Design review of a minibinder against an ABC transporter ATP-binding protein

The binder covers a surface of strands and adjoining loops on the target, an ABC transporter ATP-binding protein from Pseudomonadota, where aromatic side chains lie among acidic and basic ones. The sequence used may be a single domain of that protein. All structures and binding outcomes here are predictions, with no experiment behind them.

Target sequence: MNAEIKPLQGFEKLKFGTQIDLVRESLGVAYKTFKRTSSAEMPCDFFESLGIFTYYKTTGVLEAIEFVSPARPFYGGVSLLEAGVDEIIKTLMEHDSDIEETNDGLTSYKLGIGIYAPDADENPNLPPESVIAFAKDYYD

Starting binder: SEEEIEEKYYRVAKRAYRLLKERGMSIFPAPPDPYAAAIRDGDDLYFIELTEEQIEEMLEMDDDELLEKIYEMMEEYKKEVEQ

Predicted complex (target, then binder):
């Protein structure tokens, strides 16, 4: 699924704050449901054909979207699961001078974009393993 | 030593990532918890979270011990959520 990420908002088809039933209806494909813990009030869903995980606040509204293959998330004209991490860093830094780099990726809290790339230290030309887009209060 | 334990976590997580990938599985962070991860095996998804004590213990394990520990945590997750 092609997804142009709009910082802290989601993408056109899927906006943060949308209720879980409407998210499922909007995506319109099969999904599998998981709990983070046995006591979790809200599940997370995996839409395998799209490469999309959806995460919900306890109120039942969408708060984060995680992308894996075959999803195609974009930002700043760059495909975040196809471009090399070095190119992604340059693009994100054009819009956020305060990105947080870690040993396995990076997070832009301003843009609501996180990149998981455990192989980047050995080969910065490799694409990330996953990308997360999140709402402003996701880490609060 | 929060900074020190965070670096230890990344070392454990990277070893886990490589070992699981060799076996056709993937592992990703499960934010917002800093030491939580999701493991995917085909259609199955497992959520695990490491305590600081577990991070310290897992750093001392060889690859076979580490894999066995990870599988043990995956099984424990399934028992918990299926009840």
């Amino acid at each position: 699924m092609n997804a142009e990420i709009k910082p802290l908002q989601g993408f056109e088809k899927l906006k943060f704050g949308t209720q879980i039933d409407l998210v499922r209806e909007s995506l319109g494909v099969a999904y599998k449901t998981f709990k983070r813990t046995s006591s979790a009030e809200m599940p997370c869903d995996f839409f395998e054909s799209l490469g999309i995980f959806t995460y919900y606040k306890t109120t039942g509204v969408l708060e984060a979207i995680e992308f894996v293959s075959p999803a195609r998330p974009f930002y700043g004209g760059v495909s975040l699961l196809e471009a090399g991490v070095d190119e992604i860093i340059k693009t994100l830094m054009e819009h956020d001078s305060d990105i947080e780099e870690t040993n396995d990726g990076l997070t832009s809290y301003k843009l609501g974009i996180g990149i998981y790339a455990p192989d980047a230290d050995e080969n910065p030309n490799l694409p990330p393993e996953s990308v997360i887009a999140f709402a402003k209060d996701y880490y609060d | 030593s929060e900074e020190e334990i965070e670096e230890k976590y990344y070392r454990v997580a990277k070893r886990a990532y490589r070992l699981l990938k060799e076996r056709g599985m993937s592992i990703f962070p499960a934010p917002p918890d800093p030491y939580a991860a999701a493991i995917r095996d085909g259609d199955d998804l497992y959520f695990i979270e490491l305590t600081e004590e577990q991070i310290e213990e897992m750093l001392e394990m060889d690859d076979d011990e580490l894999l066995e520990k990870i599988y043990e945590m995956m099984e424990e997750y399934k028992k918990e959520v299926e009840q």

Each step applies its changes to the template, meaning the best design so far. Changes always refer to binder residues.

Step 1. S26L + R40K. Binder Ser26, on the first strand, has no lasting target contact, while Arg40, on the second, rests on target Phe46 and forms a salt bridge with Glu48. The pair seems favorable to predicted binding and becomes the template. Leu26 packs against target Glu129, and Lys40 keeps Phe46 but gives up the salt bridge. The added nonpolar surface at 26 may outweigh that loss, though neither change is tested alone.

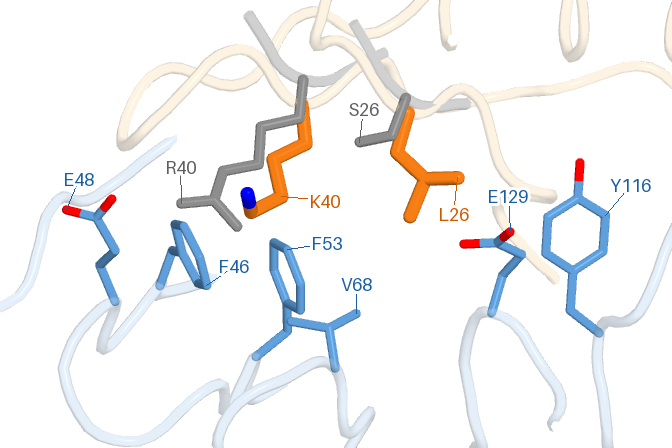
S26L and R40K near target Phe46, Glu48 and Glu129, with old side chains in gray, new ones in orange and target residues in blue. Here and below, any dashes link polar atoms that lie close in one sampled model; some don't hold up in repeat predictions, and the text doesn't count them.

Step 2. Y17T + E76R. Binder Tyr17, on the first helix, lies against target Pro118 and Glu129, hydrogen-bonding to the latter; Glu76, on the third helix, has no steady contact. The pair shifts predicted binding very unfavorably and is dropped. Thr17 only grazes target Tyr116, Arg76 finds no partner, and the first helix loses salt bridges to target Asp119, Asp121 and Glu122. A loosened helix could explain this, but so could the charge reversal at 76.

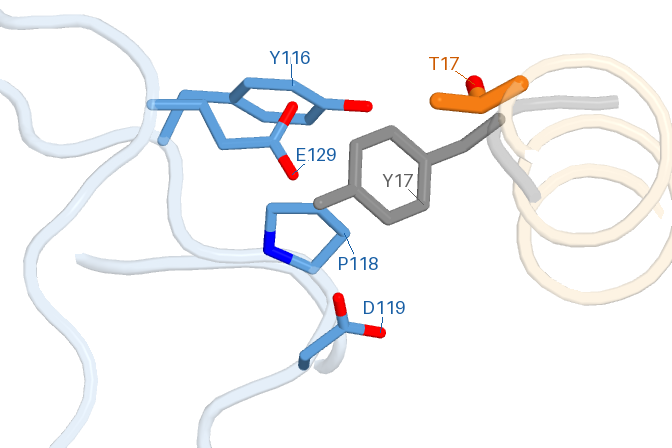
Y17T beside target Tyr116, Pro118, Asp119 and Glu129.

Step 3. D43H + L45S. Binder Asp43, in a loop, forms a salt bridge with target Lys32 and sits close to the like-charged Glu48. Leu45, on the third strand, contacts target Phe34 and Phe53. Following these changes, the target is expected to be bound far worse, so the template stays. His43 hydrogen-bonds to Glu48 but leaves Lys32, and Ser45 puts a hydroxyl against the phenylalanines. Both the lost charge pair and a polar group on an oily patch are plausible costs.

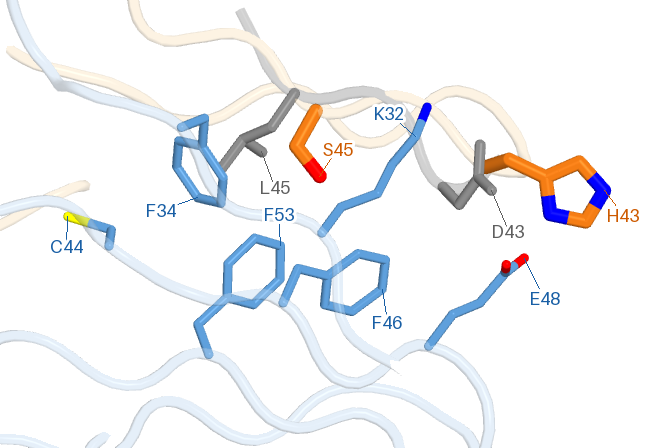
D43H and L45S with target Lys32, Phe34, Glu48 and Phe53.

Step 4. Y10K + P31S. Binder Tyr10, on the first helix, covers target Asn103 and Asp104. Pro31, in a loop, packs against target Tyr138 and Tyr139 and makes backbone hydrogen bonds to Arg36 and Tyr138. Against the template, the pair likely ties on predicted binding and is not kept. Lys10 hardly reaches the target, while Ser31 preserves the proline's contacts. Neither ring appears essential, perhaps because position 31 works largely through its backbone.

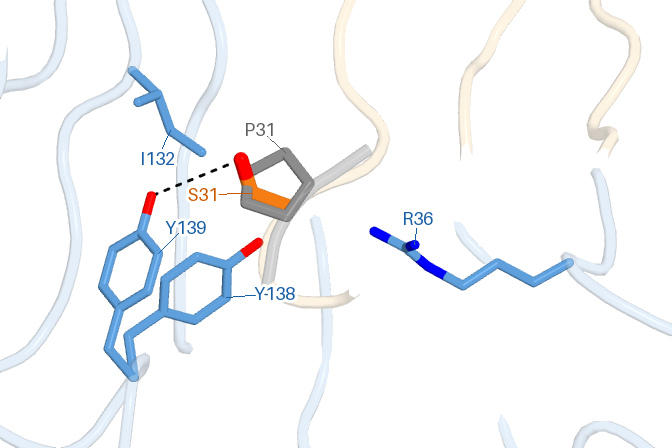
P31S among target Arg36, Ile132, Tyr138 and Tyr139.

Step 5. R18K + L45A. Binder Arg18, on the first helix, forms salt bridges with target Asp119 and Glu122, and Leu45 sits on target Phe34 and Phe53. These changes appear favorable to modelled binding and are carried forward. Lys18 retains only Glu122, while Ala45 still reaches both phenylalanines. Binder Phe47 now meets target Phe34, Lys40 meets Val68, and Pro31 meets Ile132. A smaller nonpolar residue at 45 may let its neighbors settle closer, although Lys18 could also contribute.

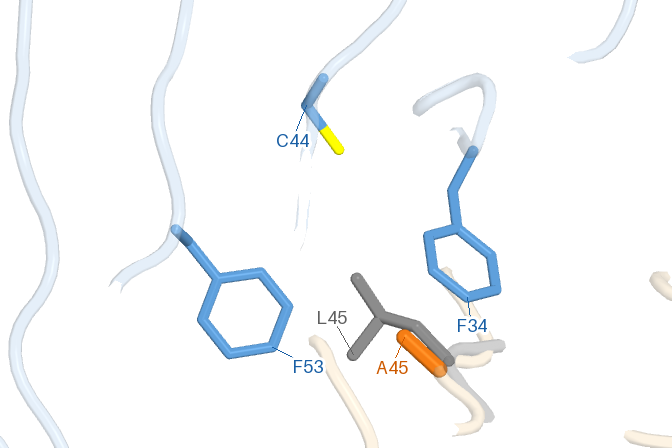
L45A facing target Phe34, Cys44 and Phe53.

Step 6. D44N + A45L. On the binder's third strand, Asp44 forms a salt bridge with target Lys32, and Ala45 touches target Phe34 and Phe53. The pair shifts computed binding unfavorably and is discarded. Asn44 holds Lys32 by a hydrogen bond instead. Leu45 touches the same rings, but the neighboring contacts gained in step 5 disappear. That reversal suggests leucine props the surfaces apart, though the lost charge is a possible cost too.

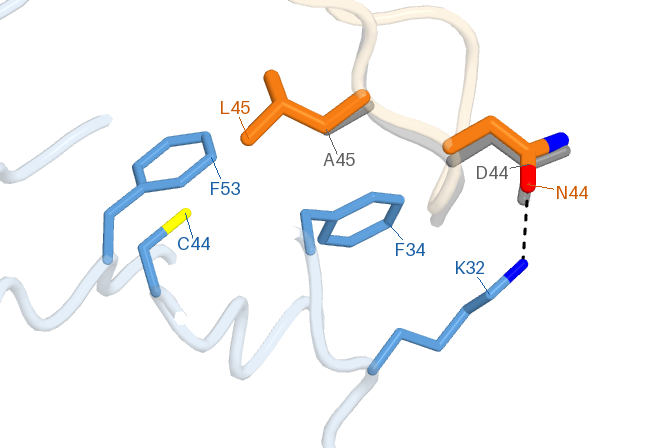
D44N and A45L next to target Lys32, Phe34 and Phe53.

Step 7. I27M + D44N. Binder Ile27, on the first strand, makes a backbone hydrogen bond to target Tyr116, and Asp44 pairs with target Lys32. After these changes, the target is predicted to be bound about as well, and the template stands. Met27 keeps the backbone bond, and Asn44 again hydrogen-bonds to Lys32. A neutral partner seems adequate here, which points to Leu45 as the likelier problem in step 6.

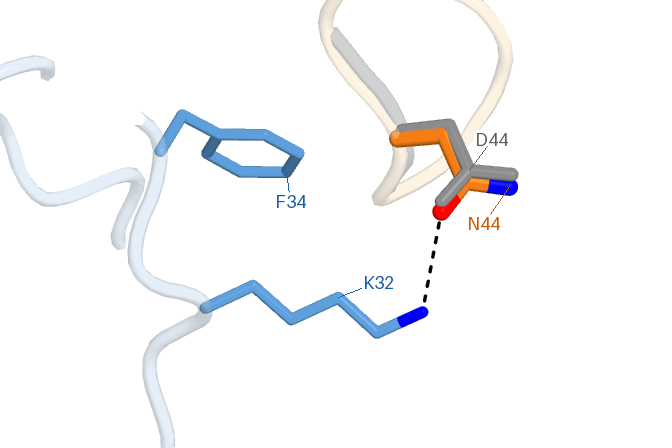
D44N near target Lys32 and Phe34.

Step 8. Y10Q + Y17T. Binder Tyr10 lies across target Thr102, Asn103 and Asp104, while Tyr17 contacts target Pro118 and hydrogen-bonds to Asp119 and Glu129. Against the template, the pair likely wins on predicted binding and replaces it. Gln10 touches just Asp104, and Thr17 hydrogen-bonds to target Tyr116 while resting on Pro118. Binder Lys18 loses its salt bridge and Ile27 its backbone bond. Smaller side chains may seat the helix better. Y17T also appears in step 2, so its effect may depend on the accompanying change or the template.

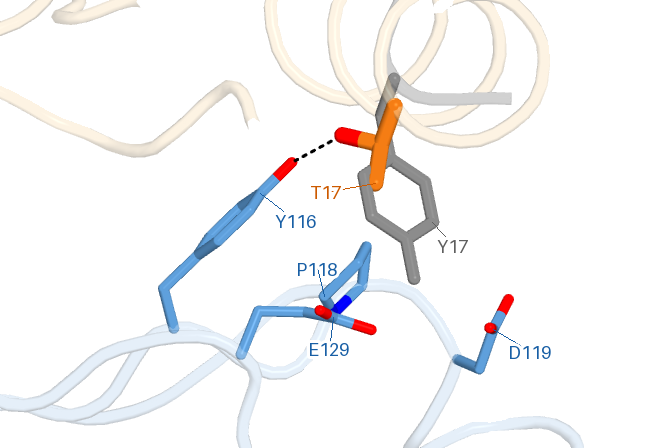
Y17T with target Tyr116, Pro118, Asp119 and Glu129.

Step 9. T17Y + F28L. Binder Thr17 engages target Tyr116 and Pro118. Phe28, on the first strand, nestles among target Phe53, Glu66, Val68, Tyr116 and Ser130. The combination seems strongly unfavorable to predicted binding and is rejected. Tyr17 recovers its hydrogen bonds to target Asp119 and Glu129, but Leu28 no longer reaches Glu66 or Ser130. Leucine probably underfills a site suited to a flat aromatic ring, although the return of tyrosine may share the blame.

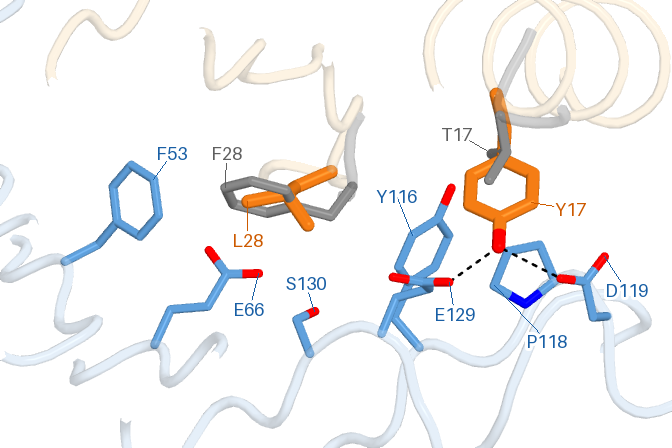
T17Y and F28L with target Phe53, Glu66, Tyr116, Asp119, Glu129 and Ser130.

Step 10. P29L + A30S. Binder Pro29 ends the first strand against target Tyr116, and Ala30, in the following loop, makes a backbone hydrogen bond to target Arg36. The pair moves predicted binding sharply for the worse and is not adopted. Leu29 still meets Tyr116, and Ser30 keeps the backbone bond while adding another hydrogen bond to Arg36. The contacts do not explain the drop; altered backbone preferences or limited room are possibilities.

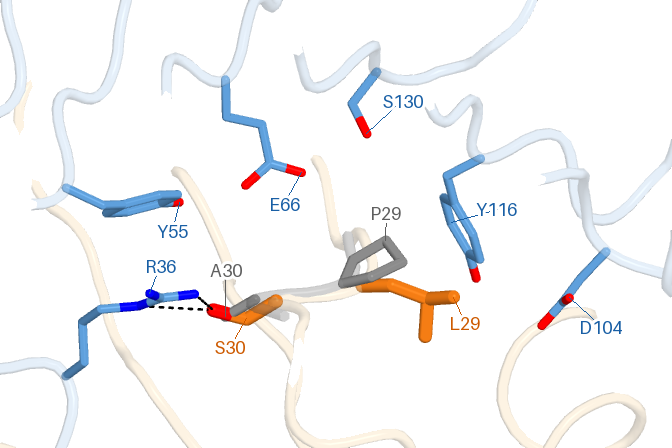
P29L and A30S near target Arg36, Asp104 and Tyr116.

Step 11. A13L + A36H. Binder Ala13, on the first helix, only brushes target Tyr116, and binder Ala36, on the second strand, scarcely reaches target Arg36. Following these changes, the target is expected to be bound about as well as by the template, which remains. Leu13 gains packing and a backbone hydrogen bond with Tyr116, while His36 skims target Thr37. Binder Pro31 loses target Ile132, so small gains and losses may cancel.

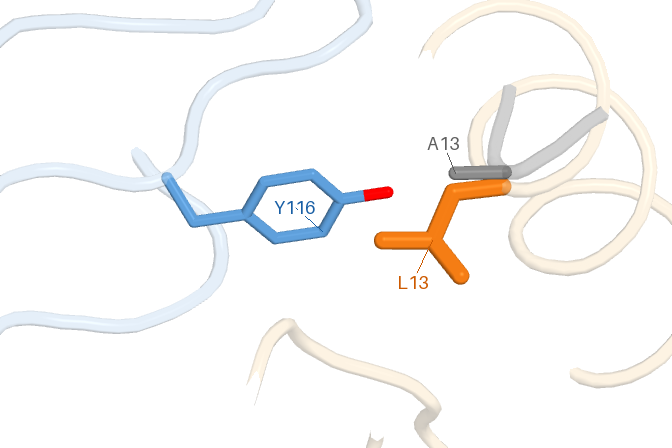
A13L beside target Tyr116.

Step 12. P32Y + A45I. Binder Pro32, in the loop after the first strand, packs against target Tyr138 and Tyr139, and Ala45 against target Phe34 and Phe53. Against the template, the pair likely loses heavily on predicted binding and is set aside. The model cannot place this binder reliably, so no new contacts can be read. Either larger side chain could crowd the interface, and removing proline may also loosen the loop.

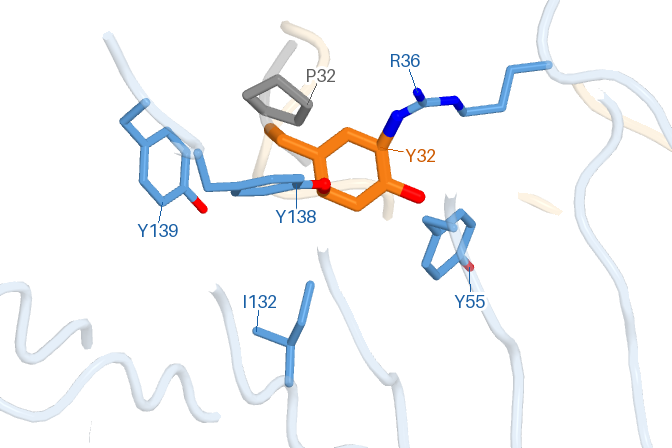
P32Y with target Arg36, Ile132, Tyr138 and Tyr139.

Step 13. I27L + P29K. Binder Ile27 makes only glancing contact with target Tyr116, while Pro29 rests against it. The pair seems inconsequential for predicted binding and is not retained. Both new residues pack on Tyr116, and Lys29 adds a salt bridge to target Asp104 without evident benefit. Proline is apparently dispensable at 29, which makes Ser30 the stronger suspect in step 10.

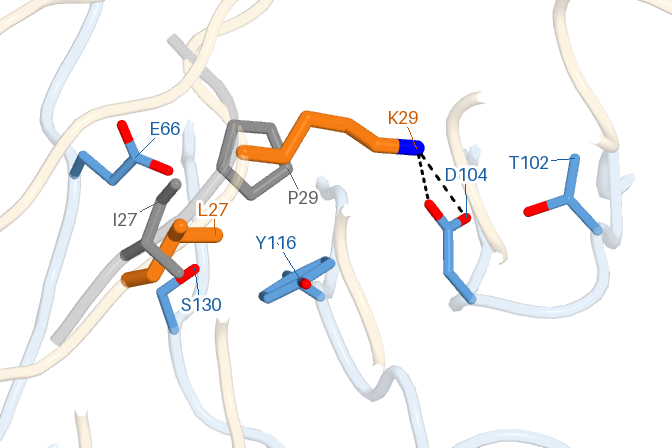
I27L and P29K near target Asp104 and Tyr116.

Step 14. I27F + D44N. In this template, binder Ile27 grazes target Tyr116, and Asp44 grazes target Phe34 and Phe46. The changes leave modelled binding about where it was, and the template is unchanged. Phe27 remains marginal to the interface, while Asn44 hydrogen-bonds to target Lys32. As in step 7, both positions look tolerant, probably because neither side chain is tightly enclosed by the target.

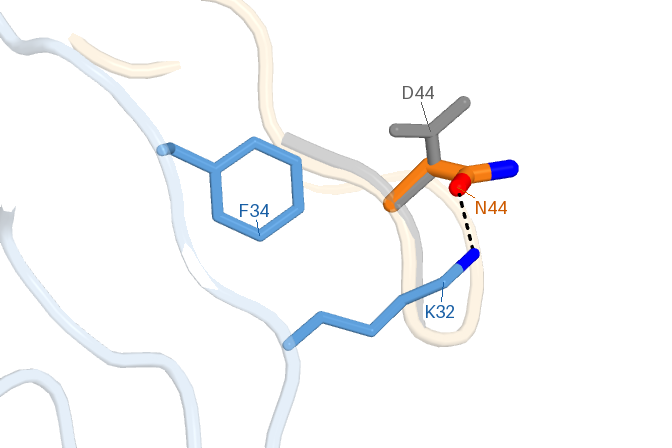
D44N alongside target Lys32 and Phe34.

Step 15. D43E + A45V. Binder Asp43 forms a salt bridge with target Lys32 and touches Glu48, and Ala45 sits on target Phe34 and Phe53. After these changes, the target is predicted to be bound much worse, and they are dropped. Glu43 keeps the salt bridge but brings its charge near Glu48. Val45 adds target Phe46, yet binder Phe47 loses target Phe53 and Lys40 loses Val68. Crowding at 45 would fit steps 6 and 12, though repulsion at 43 may also matter.

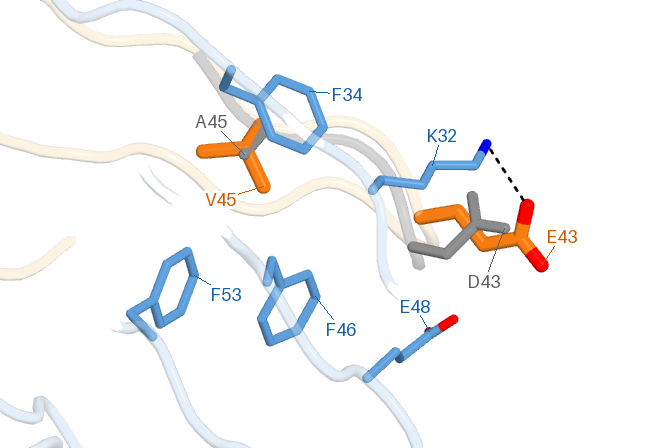
D43E and A45V with target Lys32, Phe34, Phe46, Glu48 and Phe53.

Step 16. F28V + D33Y. Binder Phe28 occupies its site among target Phe53, Glu66, Val68, Tyr116 and Ser130, while the loop residue Asp33 has no stable contact. Against the template, the pair likely loses by a wide margin on predicted binding and is discarded. Val28 falls short of Val68 and Tyr116. Tyr33 packs on target Arg36, but binder Ala30 loses its backbone bond to that arginine. An underfilled site would echo step 9, with loop disturbance a possible further cost.

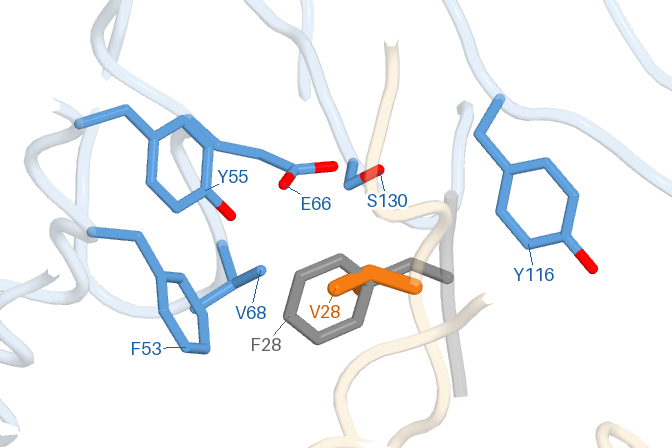
F28V among target Phe53, Glu66, Val68, Tyr116 and Ser130.

Step 17. P29M + A30F. Binder Pro29 contacts target Tyr116, and the backbone of Ala30 hydrogen-bonds to target Arg36. The pair seems very unfavorable to computed binding and is not kept. Met29 preserves the Tyr116 contact, while Phe30 packs against Arg36 without the backbone bond. Since lysine is tolerated at 29, this step and step 10 suggest that position 30 accommodates little beyond alanine, though it is never changed alone.

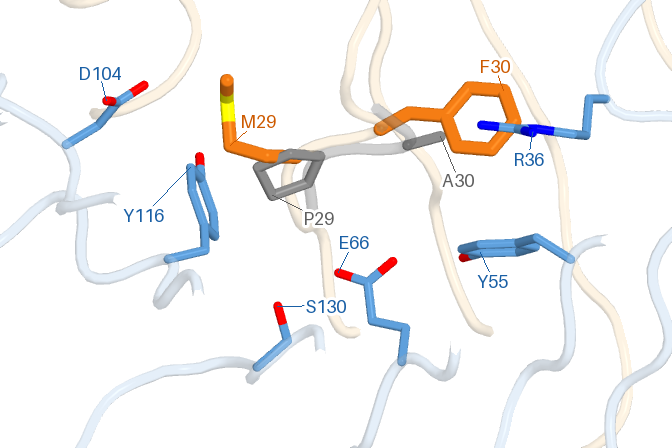
P29M and A30F near target Arg36, Asp104 and Tyr116.

The best design is the template from step 8, carrying Y10Q + Y17T + R18K + S26L + R40K + L45A. It is predicted to bind far better than the starting design, and its interface is modelled with confidence.

Final binder: SEEEIEEKYQRVAKRATKLLKERGMLIFPAPPDPYAAAIKDGDDAYFIELTEEQIEEMLEMDDDELLEKIYEMMEEYKKEVEQ

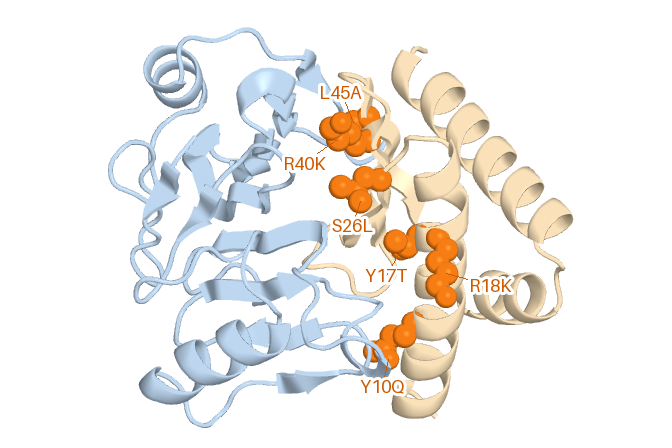
The final complex, with the target in pale blue, the binder in pale orange and side chains that differ from the start as orange spheres.

Because the changes come in pairs, preferences at single positions are inferences. The predictions favor an aromatic core with small residues around it. Binder Phe28 fills the site around target Phe53, Val68 and Tyr116, and binder Phe47 lies against target Phe34, Phe53 and Tyr55. Nearby, binder position 45 appears to need a small nonpolar side chain, with alanine faring best. The binder's loop is best left with Ala30 and Pro32, keeping its backbone bonded to target Arg36 and Tyr138.

Around this core, the favored design has binder Leu26 against target Val68 and Glu129, a compact polar Thr17 bonded to target Tyr116, and Lys40 on target Phe46. Binder Lys14 and Lys21 meet the target's acidic Asp121, Glu122 and Glu129, while binder Asp43 pairs with target Lys32. Binder positions 10, 27, 29, 31 and 44 tolerate at least some substitution.

The predictions argue against shrinking Phe28, enlarging Ala30, putting bulk or a polar group at 45, and replacing Pro32 or Asp43. Extra hydrogen bonds and salt bridges do not reliably improve predicted binding here, and a close fit on the target's aromatic surface appears to matter more.